The target is an IrrE N-terminal-like domain-containing protein.

Target sequence: MNEQELIEHIILEIEKYGIEVIGDNSFPLDAVTNNRKKITIFNPTTVKAFKLCHELMHIKNNDSHRIGEYDTTSSQEKRTNKEAIIYLWSLFESEGGSFNYFSLFIDITGCPYDYTYSLVNAIYMEQFAV

Starting minibinder: RARSSAVRRMVRLLQEASAVLRAILSRGSSKRAKKQAMRYFLAMVAILFTDDDDEDEEEQVERMEELLDELIEVLERAQ

The predicted pose of the binder on its target:
């Protein structure tokens, strides 16, 4: 699955939650979502699969943002980033991907290299330690 | 399931604002004008993408319309 096919796959997953996904080439942000209002807007020229998958994880977890809310965003965002990487890596593996193609995974998804490397490495250590 | 007509109107306002912002950023506008335009646009984004339990959707539309007017004014001054 190439980058464009992956982005389309993630959009279809978001739409399964009843969310309208709108592309706007002029949009100054990569992607934003309001799960209560059922809308996602993204910039098709800048977005990477990681960012859209990040939005998908917020949708699955029914996360929300409120004006003046304490910054729980840093821990929620970290959990969400981890979940997005795990989702994308599982999809990559299901299509024949492996750790031998780690750089390709980063290139097609835009996942953060160092954190993703540590996370995927830990997943393999956990699998084989059992 | 279905988005309300107010949400659809807010999306249309935001798309129009995106085009106005693009016009401001693509000109030789001052750094101050570009920064002010971005601030107005991000305020519109926050209205639609940050939940506020005390404000109904028609009030949100009115606030977005006001911000779009301000953003258009920045473009007009940059001409």
């Amino acid at each position: 699955m190439n980058e464009q096919e992956l982005i389309e796959h993630i959009i279809l997953e978001i739409e399964k939650y009843g969310i309208e996904v709108i592309g706007d080439n002029s949009f100054p942000l990569d992607a934003v979502t309001n799960n209560r209002k059922k809308i996602t807007i993204f910039n098709p020229t800048t977005v990477k699969a990681f960012k859209l998958c990040h939005e998908l994880m917020h949708i699955k977890n029914n996360d929300s943002h409120r004006i003046g809310e304490y910054d729980t965003t840093s821990s929620q965002e970290k959990r969400t980033n981890k979940e997005a990487i795990i989702y994308l890596w599982s999809l990559f593996e299901s299509e024949g991907g492996s750790f031998n193609y780690f750089s390709l995974f980063i290139d097609i998804t835009g996942c953060p290299y160092d954190y993703t490397y540590s996370l995927v490495n830990a997943i393999y250590m956990e699998q084989f330690a059992v | 399931r279905a988005r309300s007509s107010a949400v659809r109107r807010m999306v249309r306002l935001l798309q129009e604002a995106s085009a106005v912002l693009r016009a401001i950023l693509s000109r030789g506008s001052s750094k101050r004008a570009k920064k002010q335009a971005m601030r107005y646009f991000l305020a519109m984004v926050a209205i639609l993408f940050t939940d506020d339990d005390d404000e109904d959707e028609e009030e949100q539309v009115e606030r977005m319309e006001e911000l779009l007017d301000e953003l258009i004014e920045v473009l007009e001054r940059a001409q």

All the structures and outcomes here come from computational models, and none has been checked by experiment.

The first step combined V7→I, L42→V and T50→G in the binder. V7, in helix 1, lay against target K37; L42, in helix 2, against target L29; and T50, in the loop after helix 2, against target R66 and I67. Predicted binding was essentially unchanged, so the starting design remained the reference. I7 kept its contact, V42 only grazed target I67, and G50 made a backbone hydrogen bond to target N34, while binder D51 lost its own.

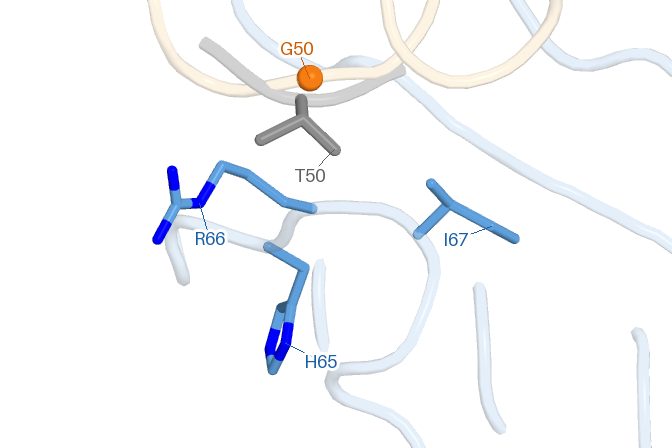
T50→G beside target H65, R66 and I67, with the old side chain gray, the new one orange and target residues blue. Throughout, dashed lines are the polar contacts of just the one model drawn; the discussion ignores those that don't recur across predictions.

T50→S then altered the same threonine on its own. Predicted binding was weaker. Serine also traded target R66 and I67 for a backbone bond to N34, and binder D51 lost its hold on target N34 and R36. Threonine's methyl group may help seat the loop, but the contacts do not fully explain why glycine had been tolerated.

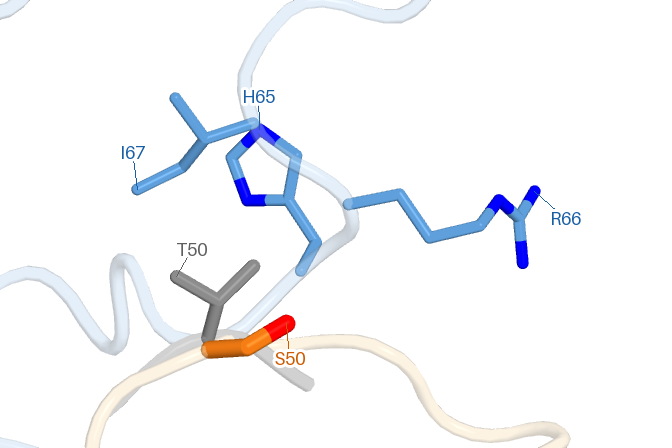
T50→S near target H65, R66 and I67.

Next came R1→H, S18→Y and T50→W. Binder R1 had no lasting contact, S18 in helix 1 hydrogen-bonded to target D24 and touched S26, and T50 rested on target R66 and I67. The set was predicted to be severely damaging. The binder could not be placed reliably; two large rings replacing small interface residues may have crowded it, though no single swap could be blamed.

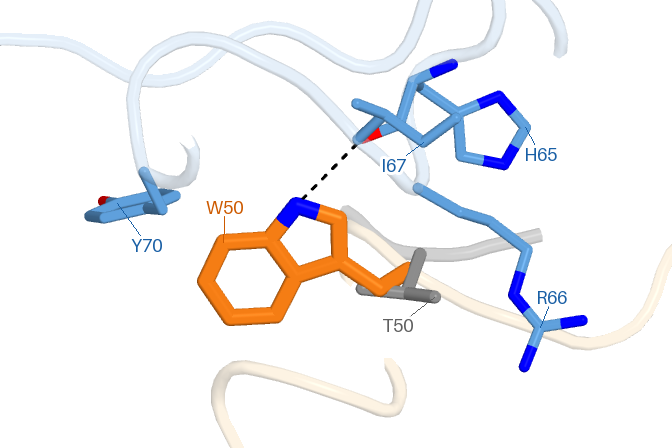
T50→W with target H65, R66, I67 and Y70.

R8→K was paired with D51→I. Binder R8, in helix 1, only brushed target E20, whereas loop residue D51 hydrogen-bonded to target N34, formed salt bridges with R36 and K37, and paired backbones with H65. Predicted binding came out weaker, and the binding mode was uncertain. Isoleucine plausibly suited that polar, positively charged site poorly, although K8 may have contributed.

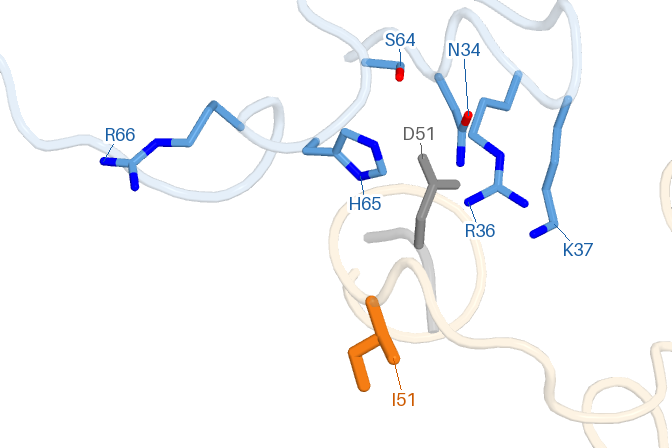
D51→I among target N34, R36, K37 and H65.

V11→T, L42→M and D51→G followed, affecting the binder's contacts with target I39, L29 and the polar site around R36, respectively. Together they were predicted to be tolerated, without displacing the reference. T11 and M42 kept the old contacts, and G51 made none that persisted. Binder D53 settled against target R36 and binder E57 formed a salt bridge with target K37, so nearby acids may have covered for the missing aspartate.

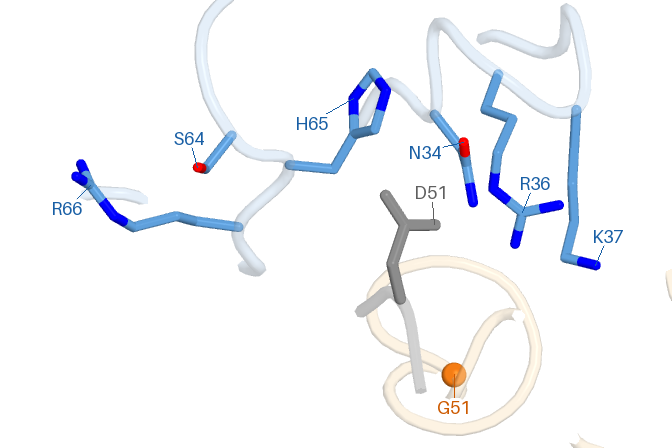
D51→G with target N34, R36, K37 and H65.

L42→W and L48→E changed two leucines of helix 2. The first touched target L29; the second lay against target K37 and hydrogen-bonded through its backbone to N34. Predicted binding was much weaker, with no dependable placement of the binder. Tryptophan may have been too bulky, or glutamate a poor substitute for a nonpolar contact, even beside a lysine.

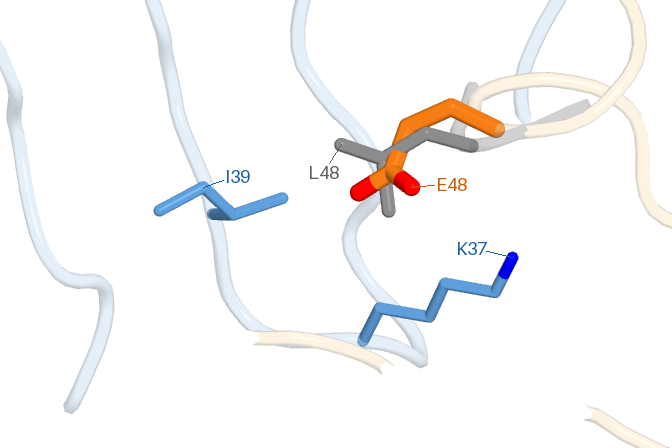
L48→E near target K37 and I39.

The next step made R3→K and R8→W. R3, near the binder's N terminus, formed a salt bridge with target E20 and hydrogen-bonded to the backbones of G18 and K38, while binder R8 scarcely reached E20. Predicted binding was stronger, and this design became the reference. K3 retained only target K38, but W8 spread across target E20, I22 and I39. Covering those strand residues with an indole was the likely gain, though neither swap was tried alone.

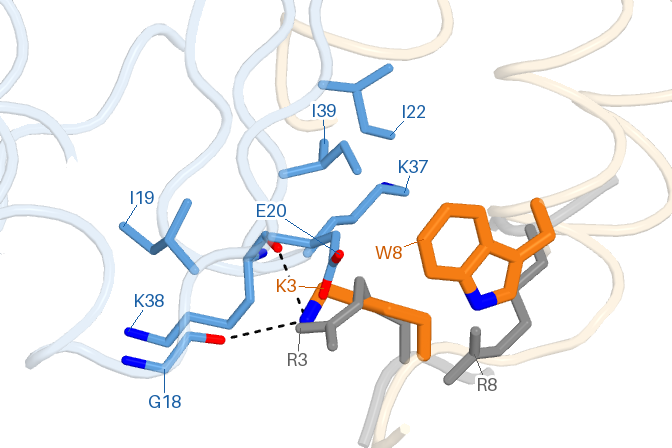
R3→K and R8→W with target G18, E20, I22, K38 and I39.

D51→Y replaced the aspartate that engaged target N34 and R36 and the backbones of H65 and I67. On its own, this swap was predicted to be damaging. Tyrosine touched only target R36, and binder V7 lost target K37. Binder E57 again bridged to K37, as it had with glycine, which suggested that a bulky, uncharged side chain at 51 cost more than simply removing the acid.

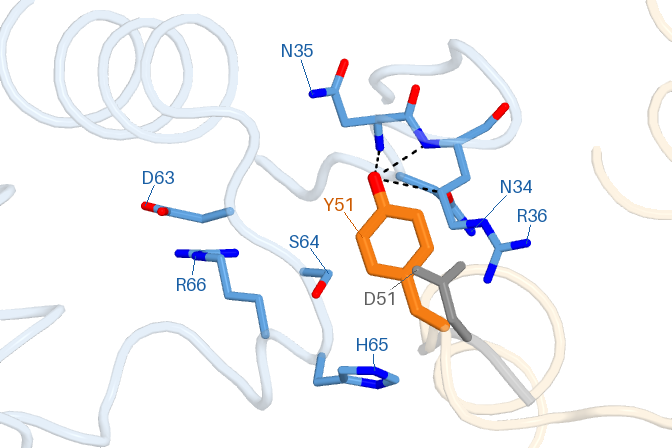
D51→Y among target N34, R36, H65 and R66.

K3→L removed a lysine that lay along target K38 and hydrogen-bonded to its backbone. The change was predicted to be advantageous and was carried forward. Leucine rested against target E20 and K38, while binder R22 regained a hydrogen bond to target S26. The position probably benefited from nonpolar contact with the carbon stems of those charged residues, and perhaps from losing a positive charge beside K38.

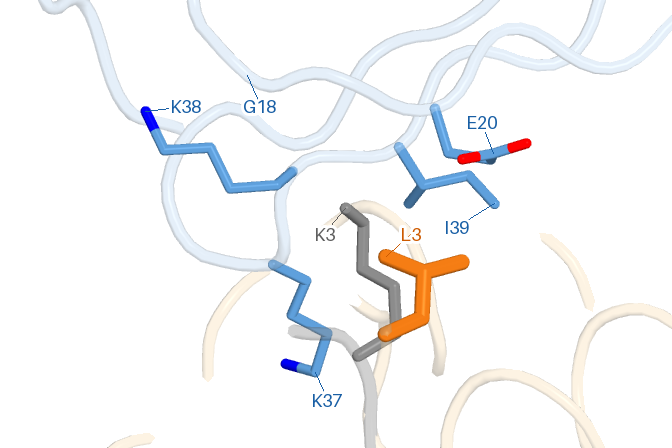
K3→L beside target E20, K38 and I39.

F41→V shortened a helix 2 side chain that touched target F27 and P28. Predicted binding strengthened, making this the new reference. Valine reached only P28, but binder M38, V45 and T50 picked up contacts with target P28, F27 and H65, respectively. Removing the ring may have let the helix settle more snugly against the target loop.

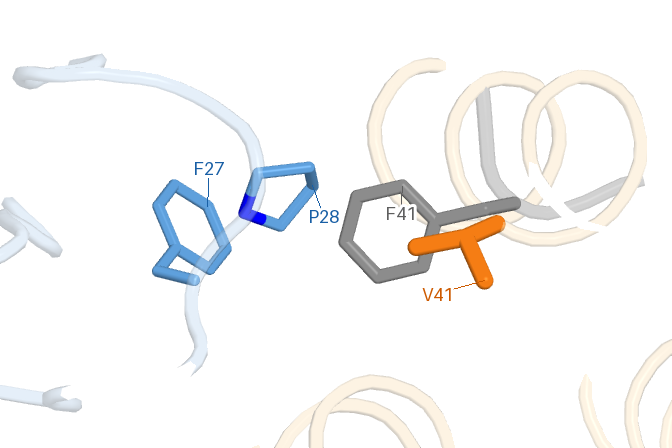
F41→V against target F27 and P28.

R1→S, V45→I and L75→Y came together. Of the old residues, only V45 in helix 2 had a steady partner, target F27. The combination was predicted to be advantageous, and all three swaps were kept. I45 spanned target F27, P28 and L29, whereas S1 just skimmed target E20 and Y75, in helix 3, made no lasting contact. Binder L14 gained target F27, although binder S18 lost its bond to target D24 and binder L42 left target L29. Better filling of the hydrophobic patch by isoleucine was the likeliest reason, but it was not isolated.

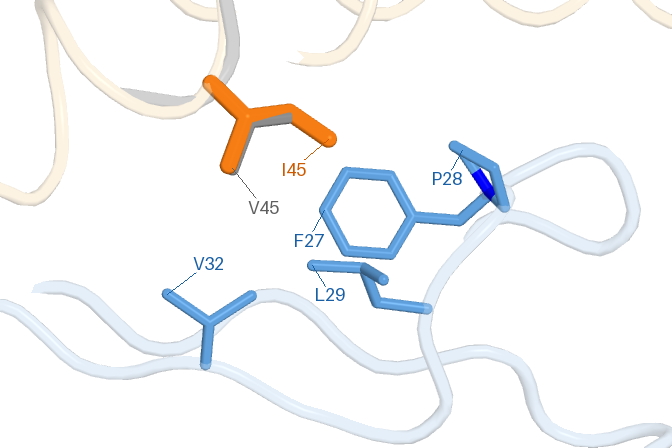
V45→I with target F27, P28, L29 and V32.

E57→D shortened a helix 3 acid lying against target K37. Predicted binding hardly moved, and the reference stood. D57 formed a salt bridge with K37 as binder D51 lost its own, so one ion pair appeared to replace another.

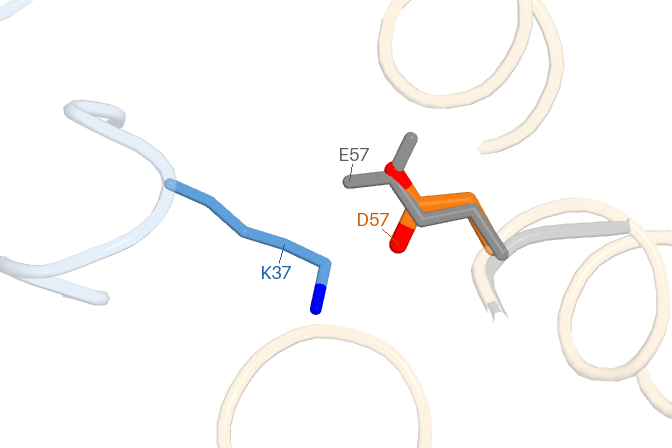
E57→D beside target K37.

R22→H and L48→R were then combined. R22, in binder helix 1, hydrogen-bonded to target S26, and binder L48 still contacted target K37 and N34. Predicted binding fell sharply, and the model could not settle on an arrangement. An arginine beside K37 could have brought both repulsion and crowding, though the histidine's share was unknown.

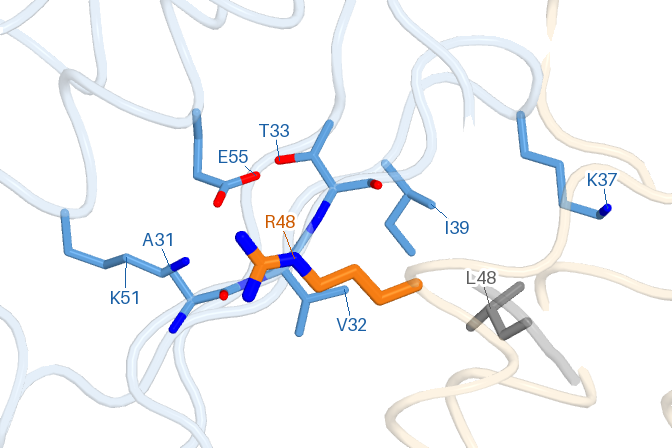
L48→R, with the variant laid onto the earlier design's pose, near target V32, T33, K37 and I39.

L3→V trimmed the leucine, which by then lay on target E20 and I39. The swap was predicted to be tolerated but offered no gain, so leucine stayed. Valine touched target E20 and K38, suggesting that a smaller aliphatic group could do the same job.

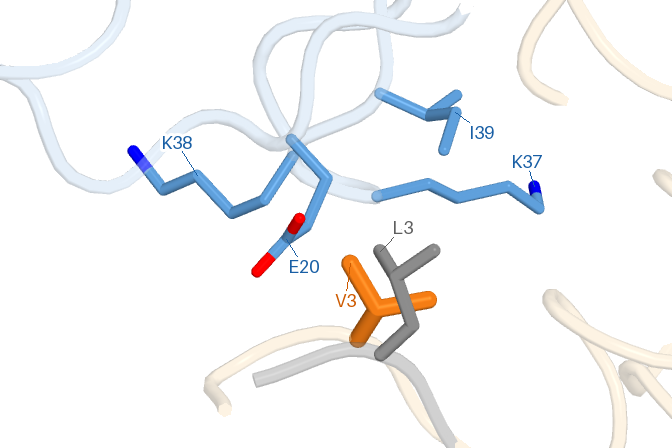
L3→V with target E20, K38 and I39.

S29→A, in the loop after helix 1, and A43→E, in helix 2, changed binder residues with no steady target partners. Predicted binding stayed level, and neither was adopted. The new side chains made no lasting contact either, which probably accounted for the result.

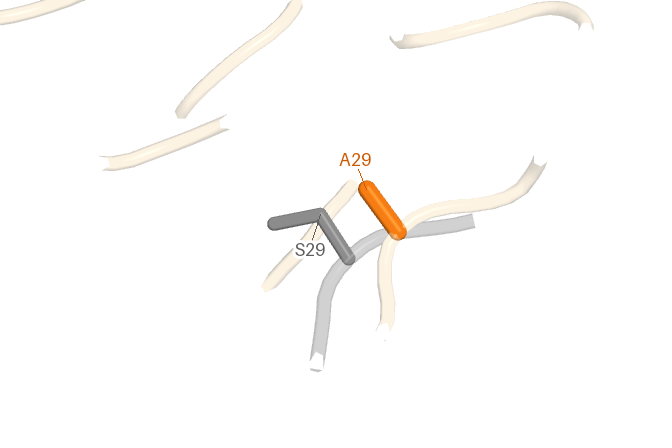
S29→A, with no target residue close enough to be drawn.

R22→S removed the arginine that lay on target S26 and hydrogen-bonded to it. This made no appreciable difference to predicted binding, and the reference was retained. Serine scarcely reached S26; binder S18 recovered its bond to target D24, and binder L14 lost target F27. The arginine thus seemed dispensable, pointing to L48→R as the more likely problem in the earlier pair.

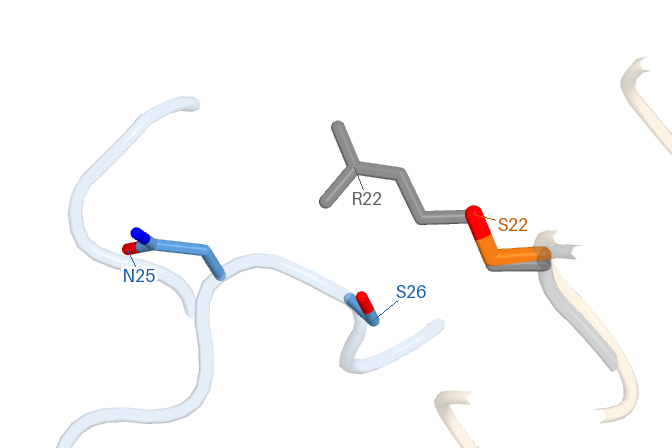
R22→S near target N25 and S26.

L3→I, L48→T and E57→K were made together. Binder L3 touched target E20 and I39, binder L48 and E57 both lay against target K37, and L48 also bonded to target N34. Predicted binding was far weaker. I3 kept its contacts, but T48 lost N34 and only grazed K37, and K57 had no steady partner. Binder D51 lost its salt bridge to K37, and both it and D52 lost target I67. The shorter, more polar residue at 48, the charge reversal at 57, or both probably loosened this region.

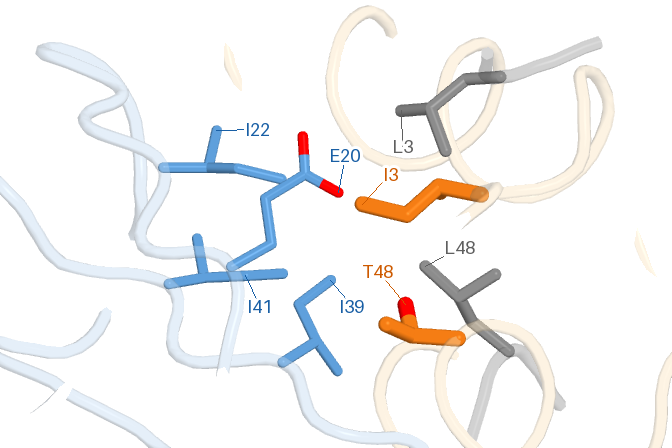
L3→I and L48→T, with the old binder laid onto the new pose, near target E20, I22, I39 and I41.

The best design overall carried R1→S, R3→L, R8→W, F41→V, V45→I and L75→Y. Its predicted binding was far stronger than that of the starting design, and its interface was modelled with confidence.

Final sequence: SALSSAVWRMVRLLQEASAVLRAILSRGSSKRAKKQAMRYVLAMIAILFTDDDDEDEEEQVERMEELLDELIEVYERAQ

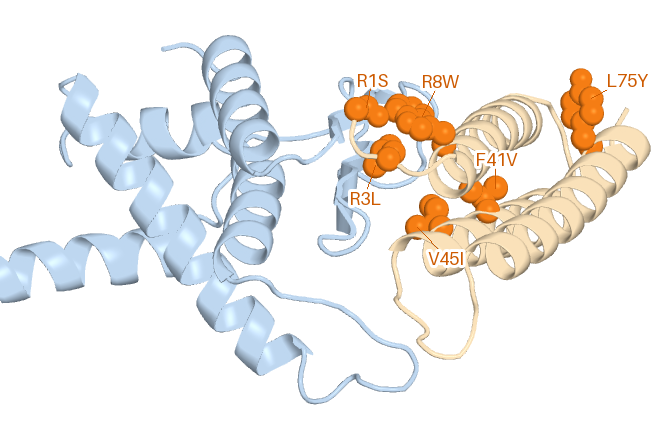
The whole final complex, with the target pale blue, the binder pale orange and the side chains that differ from the start as orange spheres.

For this target, the predictions favored nonpolar cover over two surfaces. On the strands around target E20, I22 and I39, that meant leucine or valine at binder position 3 and, probably, tryptophan at 8. Against the target's F27–P28–L29 loop, it meant valine rather than phenylalanine at binder 41 and probably isoleucine at 45, supported by L14, L21 and M38. Binder F49 contacted target V32, T33, N34, I39 and I41, but was never varied. Leucine at binder 48 looked worth keeping, since every design with a charged or polar replacement had much weaker predicted binding, though each carried other swaps too.

Around target R36, K37 and R66, the predictions favored an acidic binder surface, supplied by D51, D53 and either acid at 57, with threonine preferred to serine at 50. They argued against bulky side chains at 51 and, less certainly, against large rings at 18, 42 or 50 and added positive charge near target K37. Binder positions 22, 29 and 43 appeared to have room for variation.